# Mutations in a minibinder against a putative gamma-glutamylcyclotransferase

The target was a putative gamma-glutamylcyclotransferase from Pseudomonadota.

Target sequence: MQNNDADALVNLRPENLFIYGSLAPGCPNHHIVDHIQGEWQPGTVEGYLVPKGWGAAMGFPGIVVTGSTKPKEKVKGMMLSSSQLRDNWAMLDDFEGEQYERIIVPVKLESGHIVDAYIYQIKPSK

Starting binder sequence: SAAEREIARGLRLFRDFLKHRRSPEAVERFYRIAAEIAREFGAPPEAVRRMERELRRIYRRAQ

All structures and binding effects were predicted by computation, and none was measured.

1. Leucine in place of binder Phe17 scored about level with the starting design, which remained the current lead. Both side chains rested against target Met58, suggesting that this contact did not require an aromatic ring.

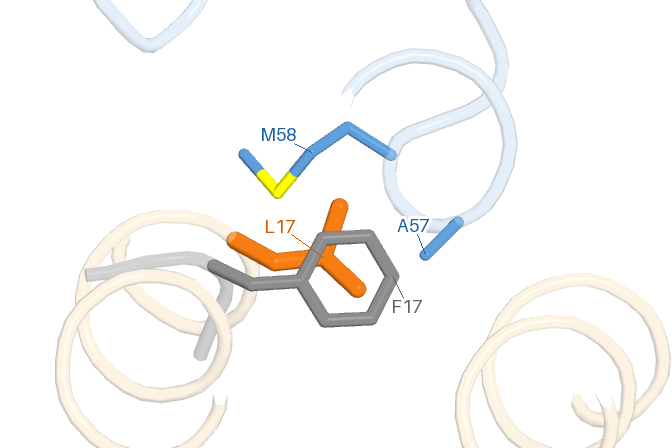
Leucine in place of Phe17 near target Ala57 and Met58, with the old side chain gray, the new one orange and target residues blue. These views use one predicted model apiece and draw its polar contacts as dashes; some don't hold up in repeat predictions, and the text doesn't count them.

2. Valines in place of binder Phe30 and Ile33 were predicted to weaken binding greatly. Position 30 lost target Trp54 and position 33 lost target Ala56, although both still met Ala57. The shorter side chains probably covered this nonpolar patch less well, but their separate effects were unresolved.

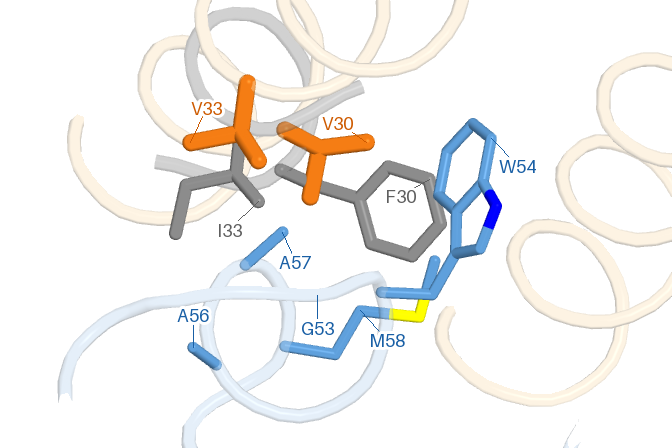
Valines in place of Phe30 and Ile33, beside target Trp54, Ala56, Ala57 and Met58.

3. Phenylalanine in place of binder Arg9 was computed to be unfavorable. The ring still lay against target Trp54, but lost contact with Gly97 and could not donate arginine's hydrogen bond to the Asp94 backbone. The salt bridge from binder Arg5 to target Glu98 also disappeared.

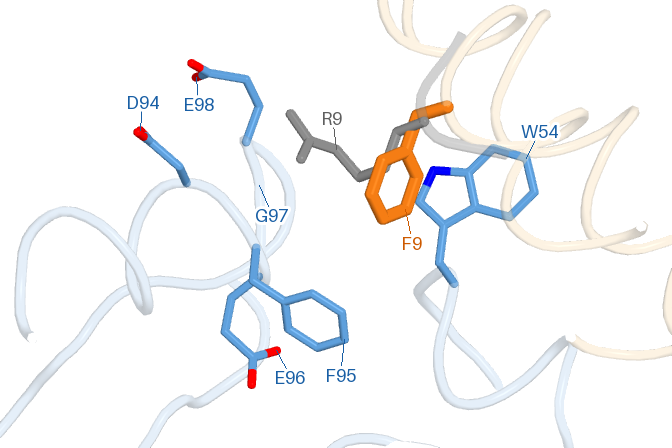
Phenylalanine in place of Arg9, with target Trp54 and Asp94 through Glu98.

4. Glutamate in place of binder Ala34, with valine in place of Ile37, scored far below the current lead. Both original residues had touched target Trp54, and the isoleucine also reached Gly53 and Gln99. The variant could not be placed reliably on the target, so crowding by a charged group and the loss of nonpolar contact were only possible explanations.

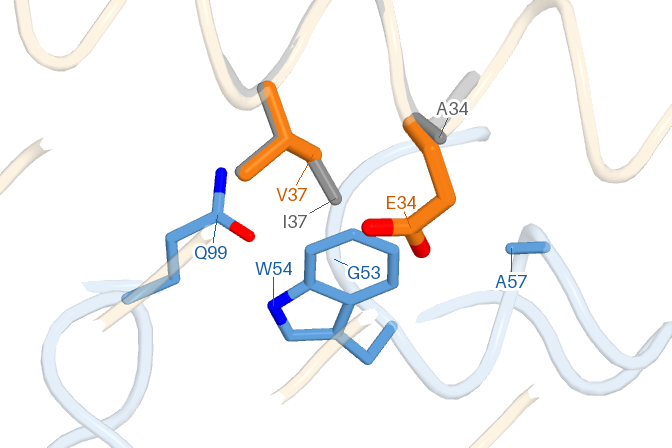
Glutamate in place of Ala34 and valine in place of Ile37, overlaid on the earlier pose near target Gly53, Trp54 and Gln99.

5. Glutamine in place of binder Phe30 was expected to reduce affinity sharply. No dependable bound arrangement emerged. Since the phenyl ring had covered target Trp54, Ala57 and Met58, a polar amide was presumably a poor match for that hydrophobic surface.

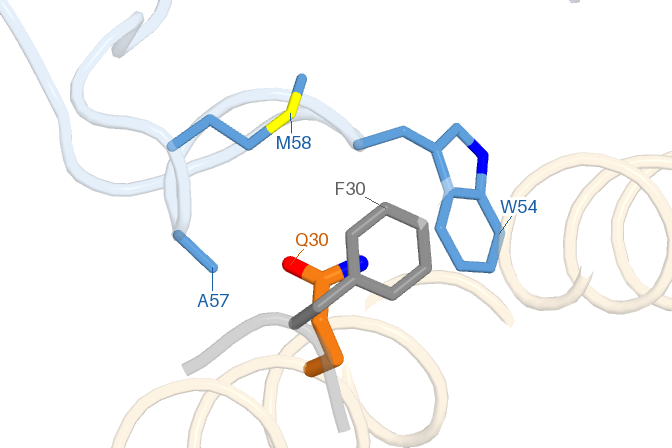
Glutamine in place of Phe30, near target Trp54, Ala57 and Met58.

6. Arginine in place of binder Ala2, with phenylalanine in place of His20, was predicted to strengthen binding. The arginine formed a salt bridge with target Glu98, which alanine had only grazed. The phenylalanine settled against target Pro28, whereas histidine had lacked a stable partner. Either mutation could have supplied the gain, and both entered the current lead.

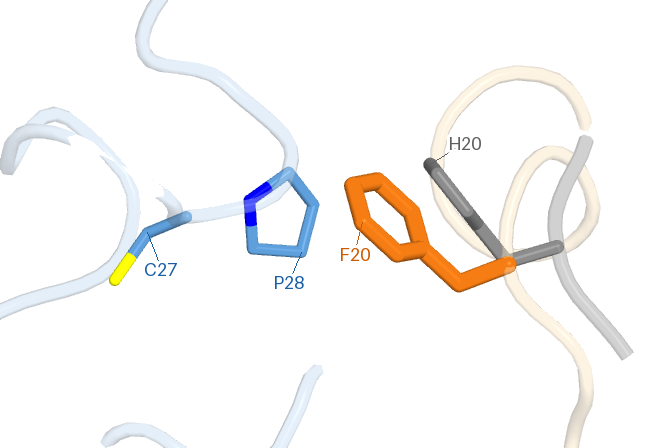
Phenylalanine in place of His20, beside target Cys27 and Pro28.

7. Aspartate in place of binder Glu40 had an essentially neutral predicted effect and was not retained. In the current lead, the glutamate had only brushed target Gln99, so the shorter acid, which made no consistent contact, apparently had little to lose.

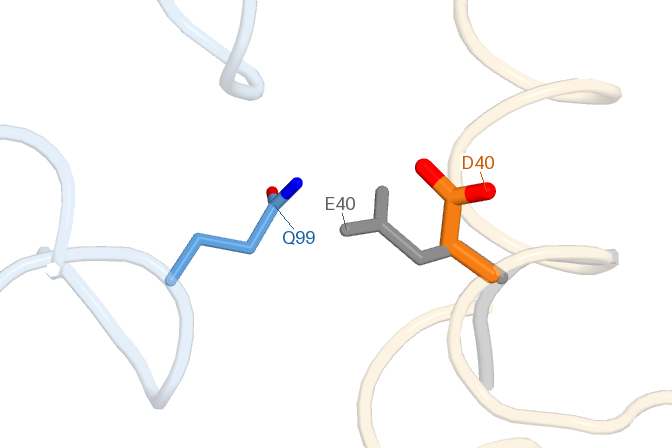
Aspartate in place of Glu40, near target Gln99.

8. For isoleucine in place of binder Arg9 and glutamine in place of Leu13, the predicted effect was negative. The isoleucine kept target Trp54 but lost the hydrogen bonds to the Asp94 and Phe95 backbones. The glutamine gave up target Trp54 while gaining a hydrogen bond to Asn29. The loss of arginine's polar contacts echoed step 3, although either mutation could have contributed.

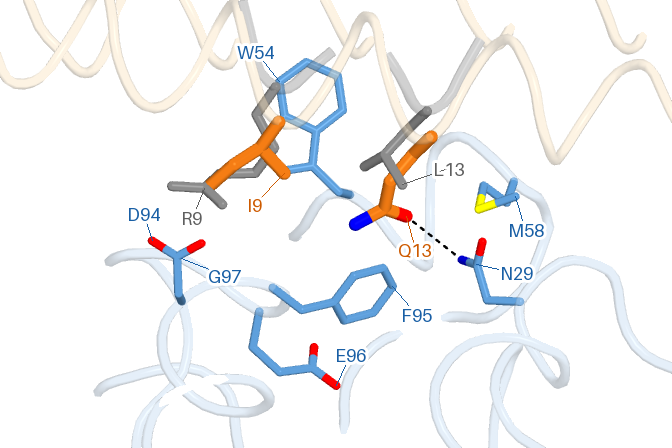
Isoleucine in place of Arg9 and glutamine in place of Leu13, with target Asn29, Trp54, Asp94 and Phe95.

9. Serine in place of binder Ile37 was computed to be highly unfavorable. Isoleucine had fitted against target Gly53, Trp54 and Gln99, whereas serine retained only the Trp54 packing and hydrogen-bonded to Gln99. Neither that bond nor a new salt bridge from binder Glu40 to target Lys52 appeared to compensate for the missing nonpolar bulk.

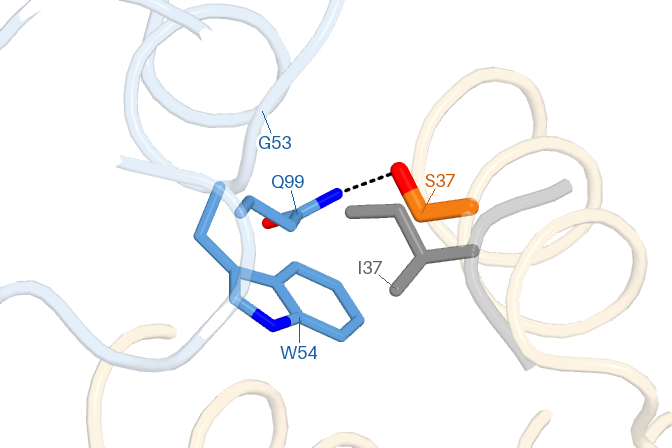
Serine in place of Ile37, beside target Gly53, Trp54 and Gln99.

10. With isoleucine in place of binder Phe30 and threonine in place of Ile37, the design scored far below the current lead. Position 30 lost target Trp54, and position 37 lost target Gln99. As in step 2, a smaller branched residue failed to reproduce the ring's reach, though its share of the penalty was unknown.

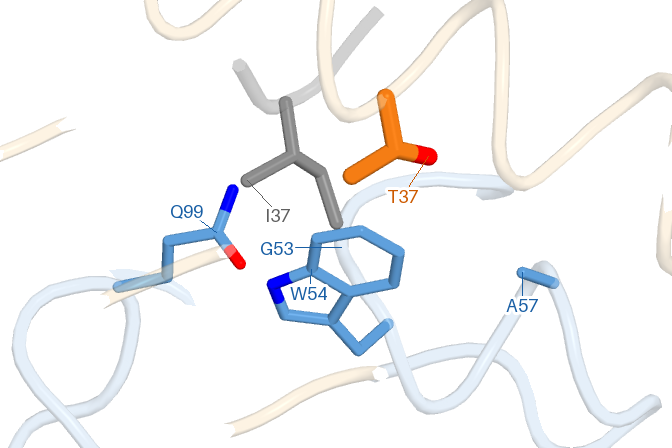
Threonine in place of Ile37, near target Gly53, Trp54, Ala57 and Gln99.

11. Arginine in place of binder Leu13 was expected to leave affinity about the same and was not carried forward. It preserved the contacts with target Trp54, Met58 and Phe95 and added a hydrogen bond to the Phe95 backbone. Its long aliphatic stem plausibly stood in for leucine, while the extra bond brought no evident advantage.

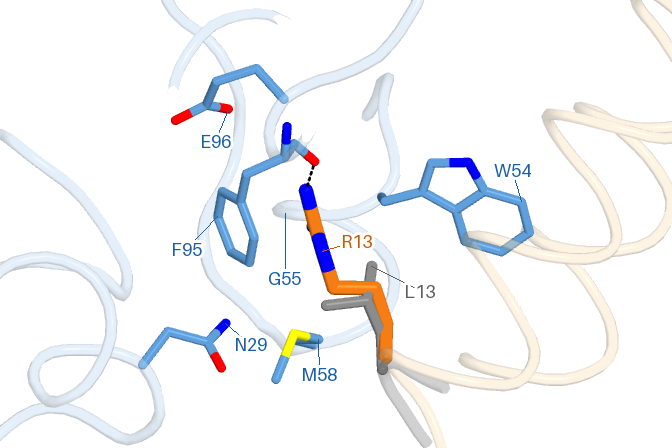
Arginine in place of Leu13, with target Trp54, Met58 and Phe95.

12. Asparagine in place of binder Asp16 scored above the current lead and was adopted. Aspartate had made only glancing contact with target Asn29 and His31, whereas asparagine hydrogen-bonded to target Asn29 and the Pro28 backbone. Unlike a carboxylate, an amide can donate to a backbone carbonyl, which probably explained the gain.

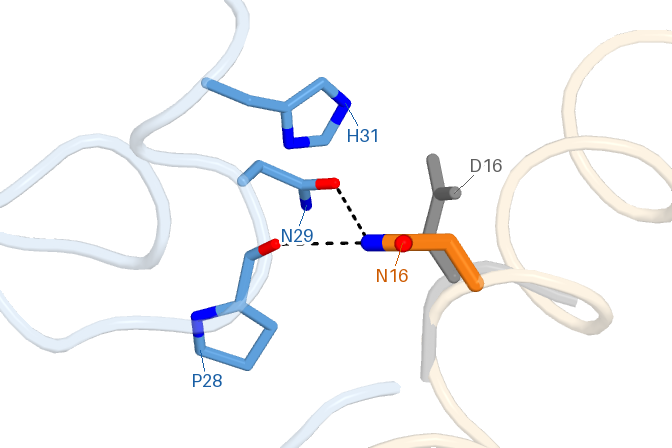
Asparagine in place of Asp16, beside target Pro28, Asn29 and His31.

13. Asparagine in place of binder Arg2 left predicted binding largely unchanged, and the current lead kept its arginine. Target Glu98 lost its salt bridges to both binder Arg2 and Arg5, suggesting that they contributed little. This pointed toward binder Phe20 as the source of the gain in step 6, without isolating it.

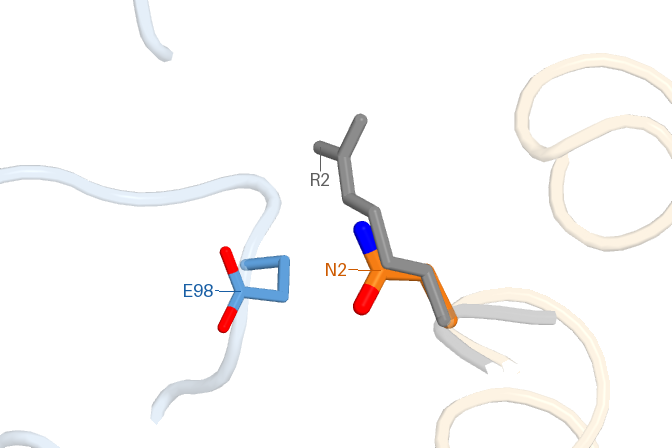
Asparagine in place of Arg2, near target Glu98.

14. Glutamate in place of binder Phe41 was expected to enhance affinity and joined the current lead. The ring had leaned on target Glu98 and Gln99, whereas glutamate formed a hydrogen bond with Gln99. Binder Glu40 also gained a salt bridge to target Lys52, and binder Glu6 came to rest against target Glu98. A polar side chain may have suited this polar patch better, despite the nearby negative charge.

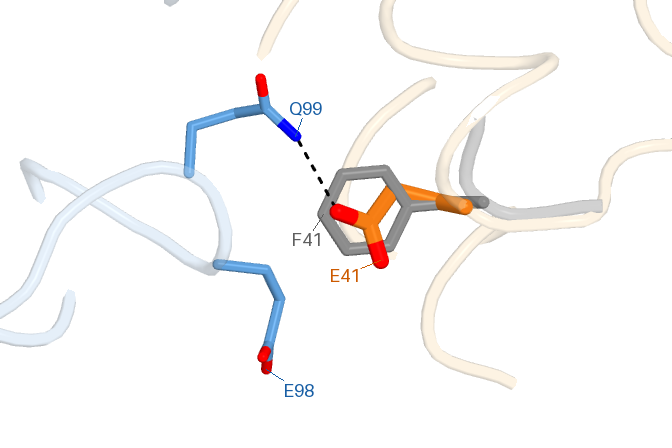
Glutamate in place of Phe41, beside target Glu98 and Gln99.

15. Methionines in place of binder Arg29 and Ile37 had a strongly negative predicted effect. Position 29 lost its hydrogen bond to the target Ala57 backbone, and binder Arg9 lost a salt bridge with target Asp94. Position 37 met the same target residues as before, so any cost of its altered shape was not apparent from the contacts, and neither mutation could be singled out.

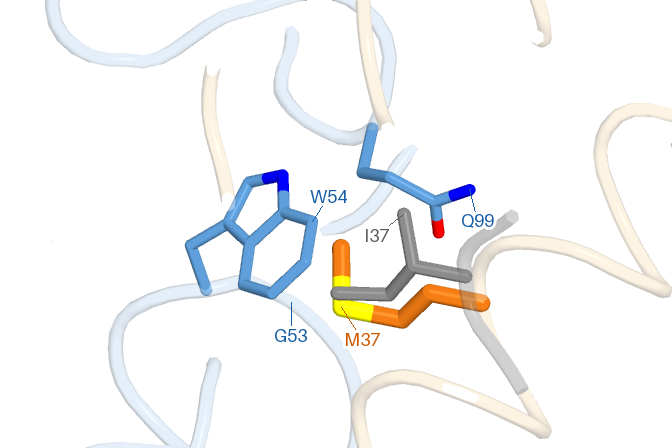
Methionine in place of Ile37, with target Gly53, Trp54 and Gln99.

16. Valine in place of binder Glu6, with tyrosine in place of Phe17, was predicted to weaken binding substantially. Valine could not make glutamate's hydrogen bonds to target Trp54 and the Glu98 backbone. Tyrosine still touched target Met58, although binder Leu13 no longer did. The missing hydrogen bonds offered a plausible cause, but the added hydroxyl was never examined alone.

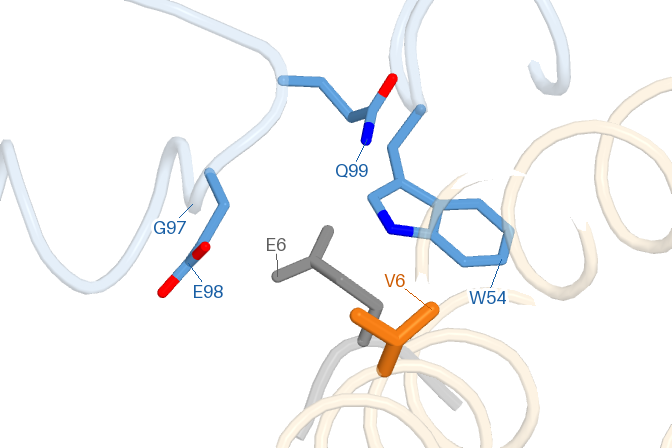
Valine in place of Glu6, near target Trp54, Gly97, Glu98 and Gln99.

The best design was the one reached in step 14, which scored far above the start and had a confidently predicted interface. It carried arginine in place of Ala2, asparagine in place of Asp16, phenylalanine in place of His20 and glutamate in place of Phe41.

Final binder sequence: SRAEREIARGLRLFRNFLKFRRSPEAVERFYRIAAEIAREEGAPPEAVRRMERELRRIYRRAQ

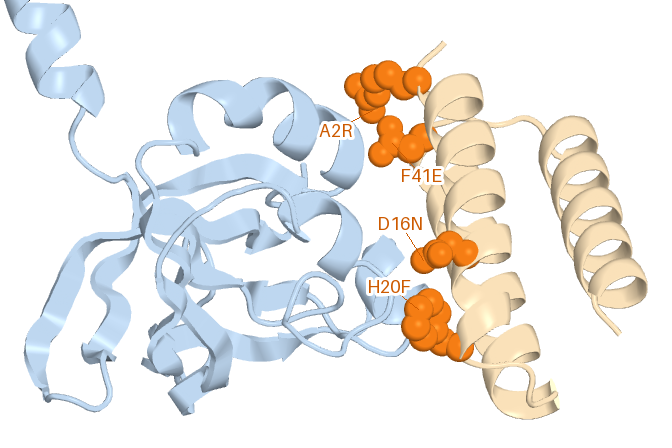
The final complex, with the target pale blue, the binder pale orange and side chains that differ from the start as orange spheres.

The predictions favored a binder that surrounded target Trp54 and the neighboring Ala57 and Met58 with nonpolar side chains. The clearest preferences were for an aromatic ring at binder position 30 and isoleucine at 37, accompanied by Leu13, Phe17, Ile33 and the small Ala34. Position 13 tolerated arginine, and position 17 tolerated leucine.

Around this core, the predictions favored hydrogen bonds: from binder Arg9 to the target Asp94 and Phe95 backbones, from binder Asn16 to target Pro28 and Asn29, and between binder Glu41 and target Gln99. Support for binder Glu6, Phe20 and Arg29 came only from paired mutations. The changes to avoid were smaller or polar residues at binder positions 30 and 37 and hydrophobic replacements for Arg9, while salt bridges to target Glu98 appeared dispensable.